The target is the transcriptional regulatory protein ZraR from Labilithrix luteola.

Target sequence: MAPVVCVIDDDASVRDSLVRLLGSAGFAAEAFSTAESFLTAEVRWRAVCLVVDLMMPSMTGPQLQDVLAAEGAGLPLIFISGQPREEIREGVMRAGAVAYLAKPLVADELLEIVAYIVGGLGADR

Starting nanobody, numbered sequentially along its chain: EVQLVESGGGVVQPGGSLRLSCVASRINVRGQIIAWYRQTPGNQRDWLATISSRGRTDYADSVKGRFTVSRDNAKNTVYLQMNSLRPEDTALYYCRDLVGGYWGQGTLVTVSS

Here is the predicted structure of the unmutated complex.
């Protein structure tokens, strides 16, 4: 079964752009408008990494990070943000986020990280 | 079994420099995303710096300009160069493989006059 990259962002244009970008590089992608909809989705259990907007209504990216950590999920998270906030960046990196990327995204930066994560799935994990 | 081993810690005077090493076994650090953290007693580990598979670096504001992370894939090693050290840099320093979640055992840095 092909690995799925999950994208969580409340902005539909960002979701659409990320799904298209990931698809252009050969990655299967599924997008969600809320953290809650991701957490209840069956596809969640096929996710190999998350691309997560920092600021979302209801459950924020850092709050989702905390929920997943409490569950022991071990799922790599890549945060994206349109408004740089240093204390939040340091907080998510402290908690083990793989990267924090500013919007507008540099496509090669995101794809490099995703390719590394997906390419590592053949190892015993 | 994957292991990360930090070394290079020691005692140094304020204003001094140290270079820490993070050597991987059973994994190739080429292509890994490696970060450095530090911890003082009673506190959570703080993130300091990350180096990506292609060598892109990112730093916490508190160490930007003083610390430099680099990699030498031939030696399967990631380095943290620490300059202009201050007493508040005294801590146990760890490296971590961010995707796999593996930690090293830590190396102690003491900055003291």
């Amino acid at each position: 079964m092909a690995p799925v990259v999950c994208v969580i962002d409340d902005d539909a244009s960002v979701r659409d752009s990320l799904v298209r970008l990931l698809g252009s590089a050969g990655f299967a992608a599924e997008a969600f408008s809320t953290a809650e909809s991701f957490l209840t989705a069956e596809v969640r259990w096929r996710a190999v990494c998350l691309v997560v907007d920092l600021m979302m209504p209801s459950m924020t990216g850092p709050q989702l990070q905390d929920v997943l950590a409490a569950e022991g999920a071990g799922l790599p998270l890549i945060f994206i943000s349109g408004q740089p906030r240093e204390e939040i960046r340091e907080g998510v990196m402290r908690a083990g986020a793989v990267a924090y990327l500013a919007k507008p995204l540099v496509a090669d930066e995101l794809l490099e990280i995703v390719a590394y994560i997906v390419g590592g799935l053949g190892a015993d994990r | 079994e994957v292991q990360l081993v930090e070394s290079g810690g020691g005692v140094v005077q304020p204003g001094g420099s140290l270079r820490l090493s993070c050597v991987a076994s059973r994994i190739n650090v080429r292509g890994q995303i490696i970060a450095w953290y530090r911890q003082t007693p009673g506190n959570q580990r703080d993130w300091l710096a990350t180096i990506s598979s292609r060598g892109r670096t990112d730093y916490a504001d508190s160490v930007k300009g003083r610390f430099t992370v680099s990699r030498d894939n031939a030696k399967n090693t990631v380095y943290l160069q620490m300059n202009s050290l201050r007493p508040e840099d005294t801590a146990l320093y760890y490296c971590r493989d961010l995707v796999g979640g593996y930690w090293g055992q830590g190396t102690l840095v003491t900055v003291s006059s």

All structures and outcomes here are computed rather than measured, with each mutation's effect inferred from how a model judges the predicted interface.

## Variant 1

Do the binder mutations S52A, R56S and V99L weaken or strengthen the predicted grip?

Result: They weaken it greatly. In the parent, Ser52 hydrogen-bonds to target Glu112, Arg56 forms a salt bridge with target Glu109, and Val99 packs against target Tyr116 and Ile117. The model cannot place the variant reliably, so no single mutation can be blamed. The starting design remains the parent.

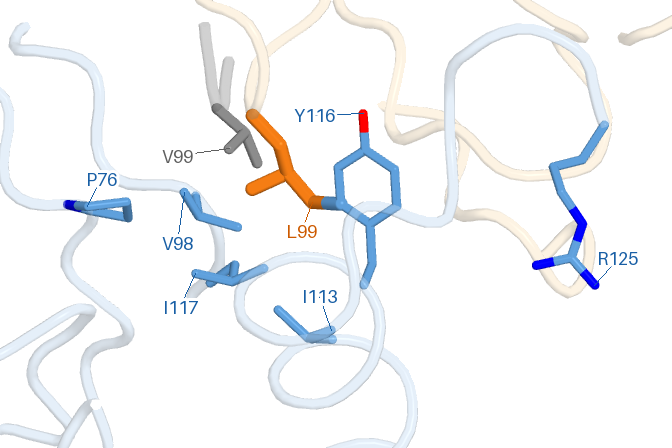
V99L near target Val98, Tyr116 and Ile117, with the old side chain gray, the new one orange and target residues blue. Dashes in these pictures mark polar contacts in a single prediction; only those that persist from model to model count as bonds in the text.

## Variant 2

Claim: the R54Q, D58N, D97R variant is predicted to bind better than the parent. Agree or disagree?

Result: Disagree; it is predicted to bind far worse. The parent's Arg54 contacts target Glu112, Asp58 pairs with target Arg89, and Asp97 grazes target Tyr116. Changing three charges may spoil the electrostatic match, but no reliable binding arrangement emerges to confirm this.

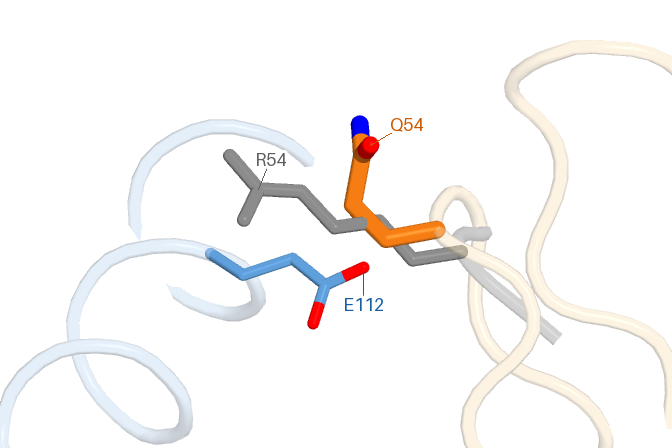
R54Q beside target Glu112.

## Variant 3

Does G100K, in CDR3, reduce the binder's predicted affinity?

Result: No, it raises it. Gly100 has no lasting contact, whereas the long, positive lysine reaches target Asp124 to form a salt bridge. Binder Arg56 also gains one with target Glu112. These charge pairs probably explain the gain, and this variant becomes the parent.

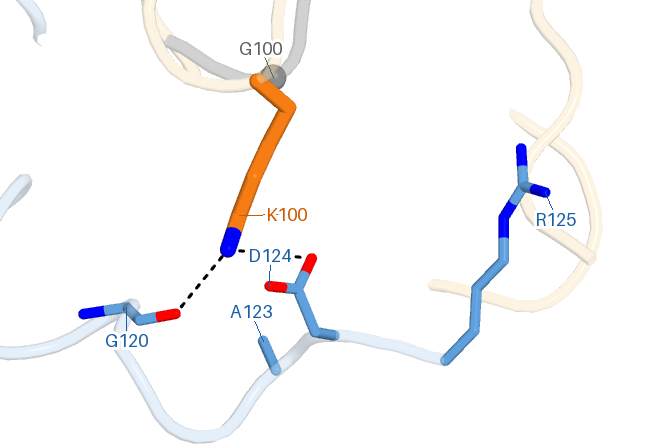
G100K near target Gly120, Ala123 and Asp124.

## Variant 4

Would you expect V99I to loosen or tighten the modelled grip?

Result: It loosens it. Isoleucine keeps valine's contacts with target Tyr116 and Ile117 and adds target Val98. However, binder Arg54 loses its backbone hydrogen bond to target Glu112, and Arg56 its salt bridge there, which may outweigh the extra packing. The parent stays.

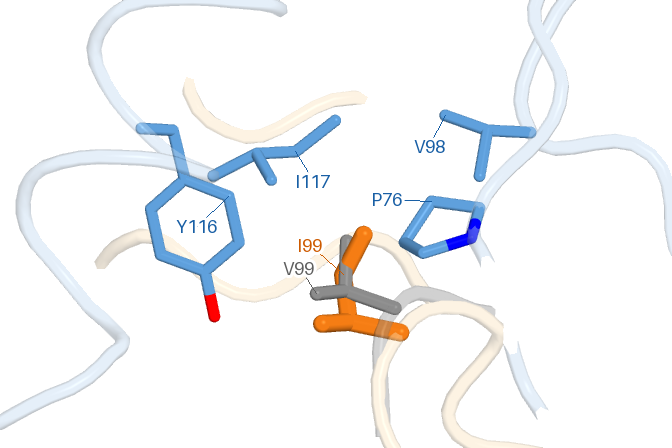
V99I among target Val98, Tyr116 and Ile117.

## Variant 5

Claim: G31L, in CDR1, improves predicted binding. Agree or disagree?

Result: Disagree; predicted binding is worse. Gly31 brushes target Tyr116, but leucine finds no stable partner. Binder Gln32 and Ile33 stop packing on Tyr116, although Arg54 starts to. Leucine seems to unsettle the loop without contributing a contact itself.

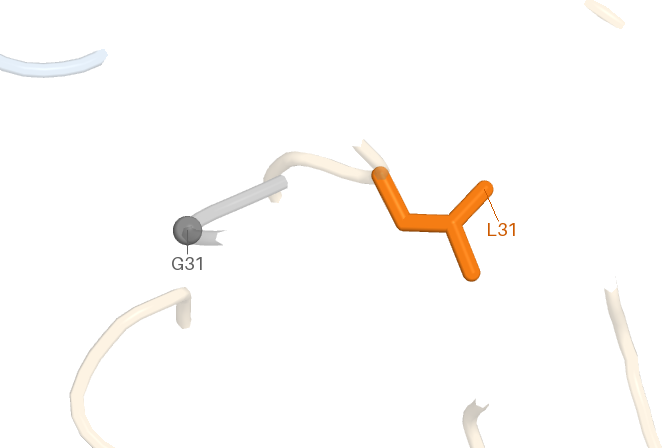
G31L with the old binder laid onto the new pose, and no target residue close enough to draw.

## Variant 6

Does R96Q lower the computed affinity?

Result: Yes, sharply. Binder Arg96 only skims target Arg94, Ala95 and Gly96, and glutamine makes no consistent contact. Binder Arg56 loses its bridge to target Glu112, but the contacts hardly account for so large a drop.

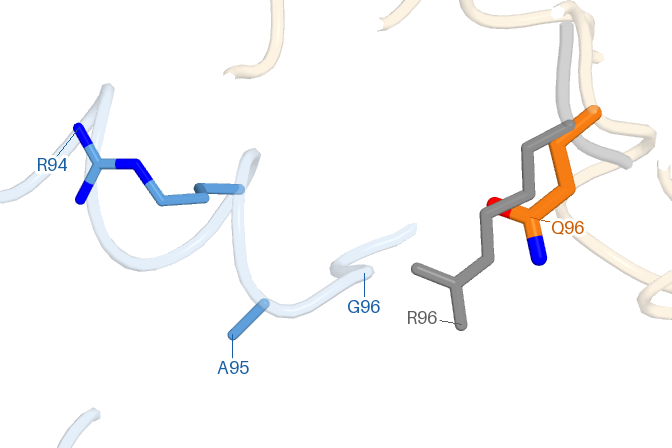
R96Q near target Arg94, Ala95 and Gly96.

## Variant 7

Can you tell whether K100L weakens or strengthens the predicted hold?

Result: It weakens it greatly. Uncharged leucine cannot replace lysine's salt bridge to target Asp124, and binder Arg56 lets go of target Glu112. Both charge pairs gained with G100K vanish, suggesting that this position benefits from charge rather than bulk alone.

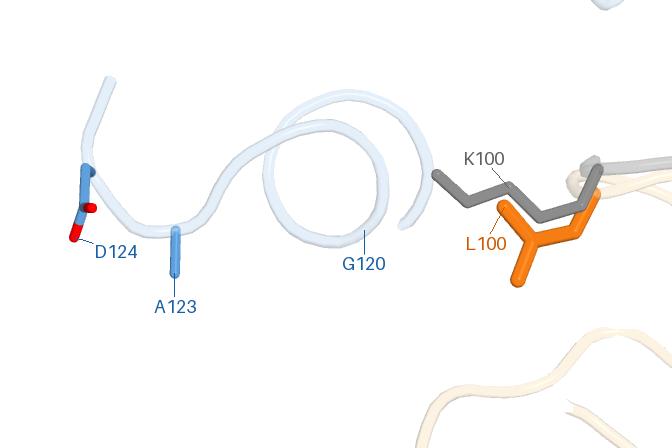
K100L near target Gly120, Ala123 and Asp124.

## Variant 8

Claim: S53E, R56Y and Y102Q together make a better predicted binder. Agree or disagree?

Result: Disagree; they make a worse one. Glu53 gives up serine's packing on target Tyr116, and binder position 102 stays out of contact. Tyr56 packs on target Ala99 and hydrogen-bonds to the backbone of target Tyr100, but forfeits arginine's bridges to target Glu109 and Glu112. That trade may be costly, though it is not tested alone.

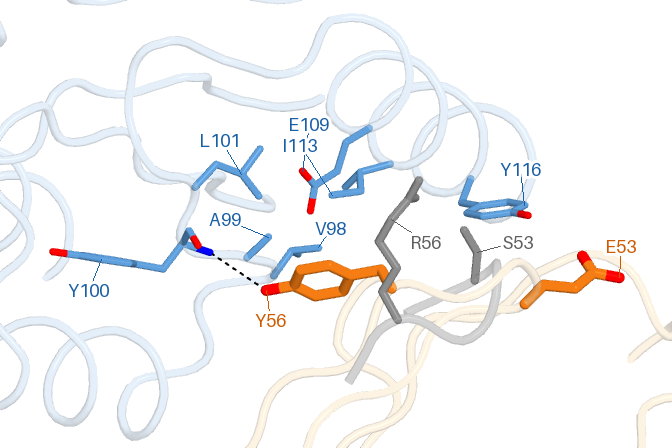
R56Y and S53E with target Ala99, Tyr100, Glu109 and Tyr116.

## Variant 9

Does R56S alone reduce predicted affinity?

Result: Yes, by a wide margin. Short, neutral serine loses both bridges to target Glu109 and Glu112, and binder Ile33 comes away from target Val98 and Tyr116. This acidic patch appears to need a long, positive partner, consistent with variants 1 and 8.

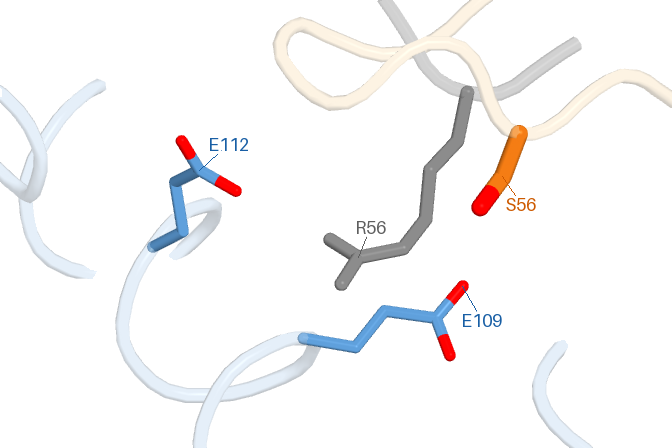
R56S opposite target Glu109 and Glu112.

## Variant 10

Would L98F weaken or strengthen the modelled grip?

Result: It weakens it considerably. Binder Leu98 rests on target Gly96 and Val98. Phenylalanine adds packing on target Ala97 and a backbone hydrogen bond to target Tyr116, but binder Gln44 leaves target Arg94 and Arg56 loses its bridge to target Glu112. The larger ring may shift the binder at the expense of distant contacts.

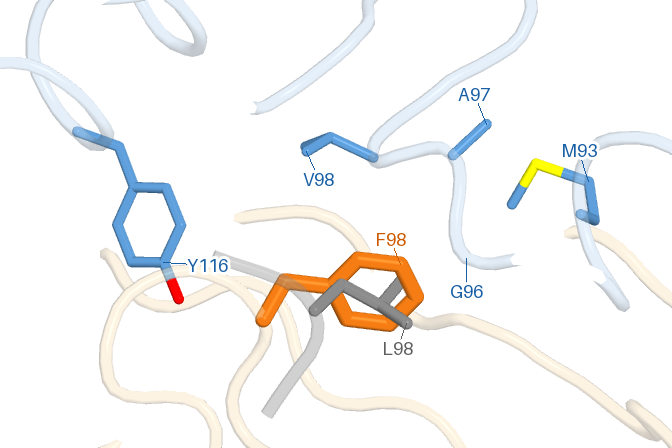
L98F beside target Gly96, Ala97, Val98 and Tyr116.

## Variant 11

Claim: the R96S variant is expected to outdo the parent. Agree or disagree?

Result: Disagree; its predicted binding is far worse. Like glutamine, serine loses the faint contact with target Arg94 through Gly96, and binder Arg56 again loses its bridge to target Glu112. Arg96 may help position CDR3, but the contacts leave its role unexplained.

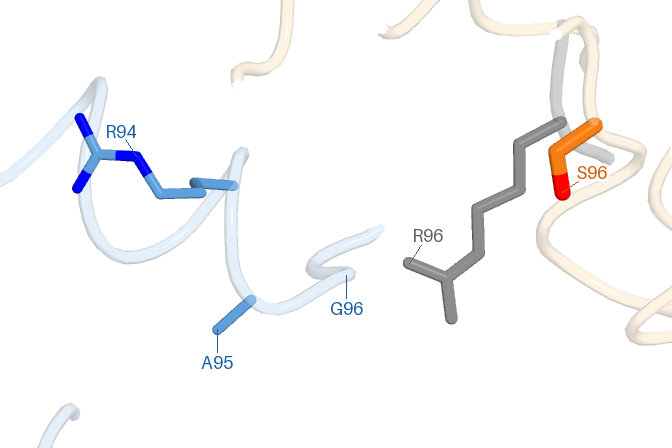
R96S near target Arg94, Ala95 and Gly96.

## Variant 12

Do R96G, L98A and Y102R reduce the computed affinity?

Result: Yes, they reduce it. The binder's Gly96 and Arg102 make no persistent contact, and Ala98 retains only a trace of leucine's packing, at target Gly96. New hydrogen bonds to target Arg94, Glu112 and Tyr116 apparently fail to offset packing lost by binder Ile33, Tyr37 and Trp47. The G100K design remains the parent.

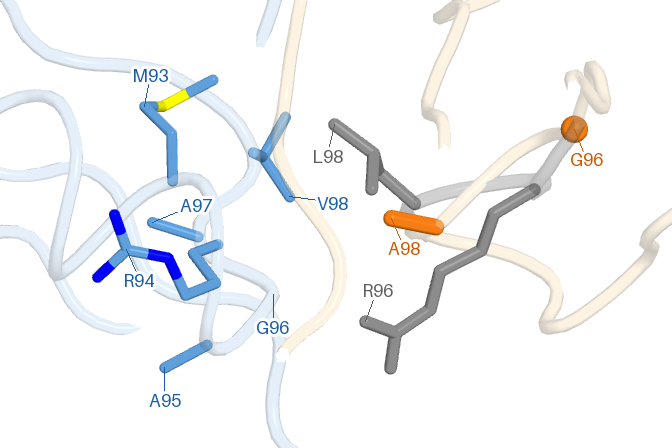
L98A and R96G near target Arg94, Gly96 and Val98.

## Variant 13

Do S53G, R54S and V99I loosen or tighten the predicted grip?

Result: They tighten it. Gly53 keeps little of serine's contact with target Tyr116, but Ser54 packs there, hydrogen-bonds to it through the backbone and, in place of arginine, bonds to target Glu112. Ile99 moves off Tyr116 to cover target Ile117, Gly120 and Leu121, and binder Lys100 also reaches Leu121.

Since V99I alone is unfavorable, the smaller CDR2 residues may permit a different seating on this helix. All three mutations pass into the new parent.

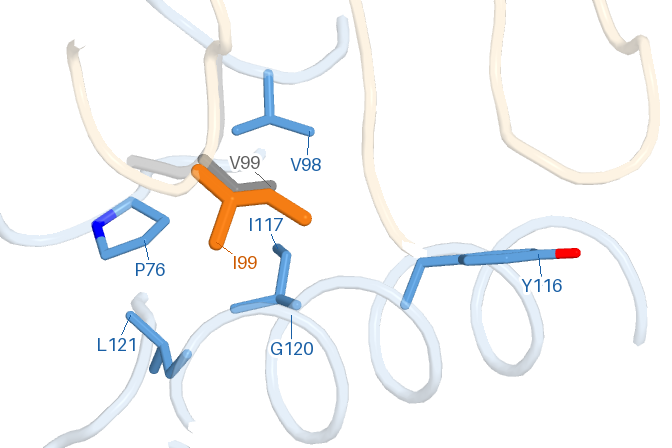
V99I with target Tyr116, Ile117, Gly120 and Leu121.

## Variant 14

Claim: L98V improves on this parent's predicted binding. Agree or disagree?

Result: Disagree; the prediction is far worse. Valine, like leucine, packs on target Val98, but binder Ile33 loses that contact, Gln32 its hydrogen bond to target Gly120, and Arg56 its bridge to target Glu109. With phenylalanine also unfavorable, leucine's size and shape seem to matter, so it stays.

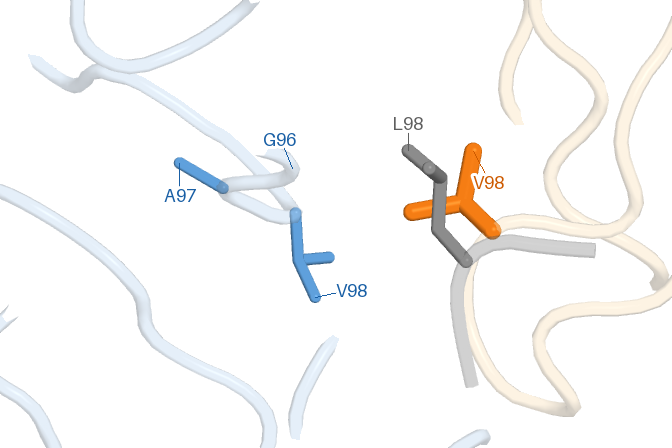
L98V beside target Gly96, Ala97 and Val98.

## Variant 15

Do G31R, Q32R and S52T lower the predicted affinity?

Result: No, they raise it. Arg31, like glycine, only brushes target Tyr116 and Gly120. Arg32 exchanges glutamine's hydrogen bond to the Gly120 backbone for a salt bridge with target Asp124. Thr52, with its extra methyl group, packs on Tyr116 where serine had no lasting contact, while binder Ser54 stops packing there. The new contacts plausibly help, though none is isolated. This variant becomes the parent.

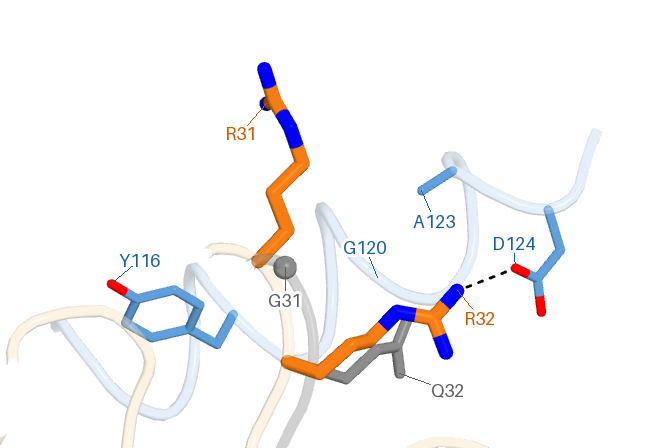
Q32R and G31R near target Tyr116, Gly120 and Asp124.

## Variant 16

Would you say D58S, Y59L and I99L weaken or strengthen the modelled hold?

Result: They weaken it. Ser58 loses aspartate's salt bridge to target Arg89, while Leu59 preserves tyrosine's backbone hydrogen bond there. Leu99 keeps target Ile117 and Gly120 but loses Tyr116 and Leu121, and binder Thr52 also leaves Tyr116. Lost charge pairing and thinner packing may both contribute. The parent stays.

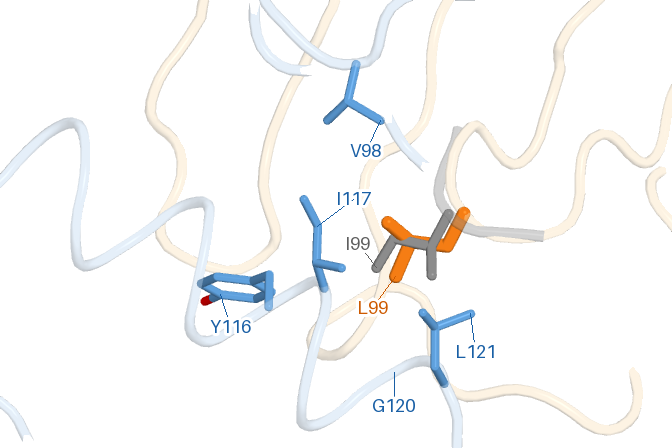
I99L with target Tyr116, Ile117, Gly120 and Leu121.

## What the predictions favor

Variant 15 is the best overall, carrying G31R, Q32R, S52T, S53G, R54S, V99I and G100K. Its interface is modelled with confidence, and it is predicted to bind far better than the start.

Final sequence: EVQLVESGGGVVQPGGSLRLSCVASRINVRRRIIAWYRQTPGNQRDWLATITGSGRTDYADSVKGRFTVSRDNAKNTVYLQMNSLRPEDTALYYCRDLIKGYWGQGTLVTVSS

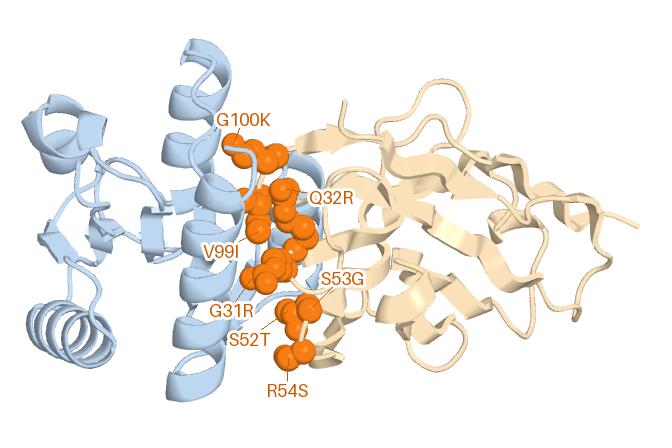
The final complex, with the target pale blue, the binder pale orange and side chains that differ from the start as orange spheres.

The predictions favor a hydrophobic core bordered by complementary charges. Binder Ile33 and Leu98 cover target Val98, while Thr52 and Ile99 pack along the target helix bearing Tyr116. Isoleucine at 99 is favored only in the company of small Gly53 and Ser54.

The target's acidic sites favor long, positive binder residues: Arg56 at Glu109 and Glu112, and Arg32 at Asp124. Lys100 first pairs with that aspartate and ends up packed on target Leu121. Target Arg89 pairs with binder Asp58 and Asp61, and target Arg94 with binder Asp46. Binder Tyr37 and Trp47 contact target Met93, though these framework residues are never varied.

The predictions argue against neutralizing binder Arg56, resizing Leu98, placing leucine at 31 or 100, or replacing Arg96 despite its faint contact. They also warn against extra local packing that costs polar contacts with target Glu112.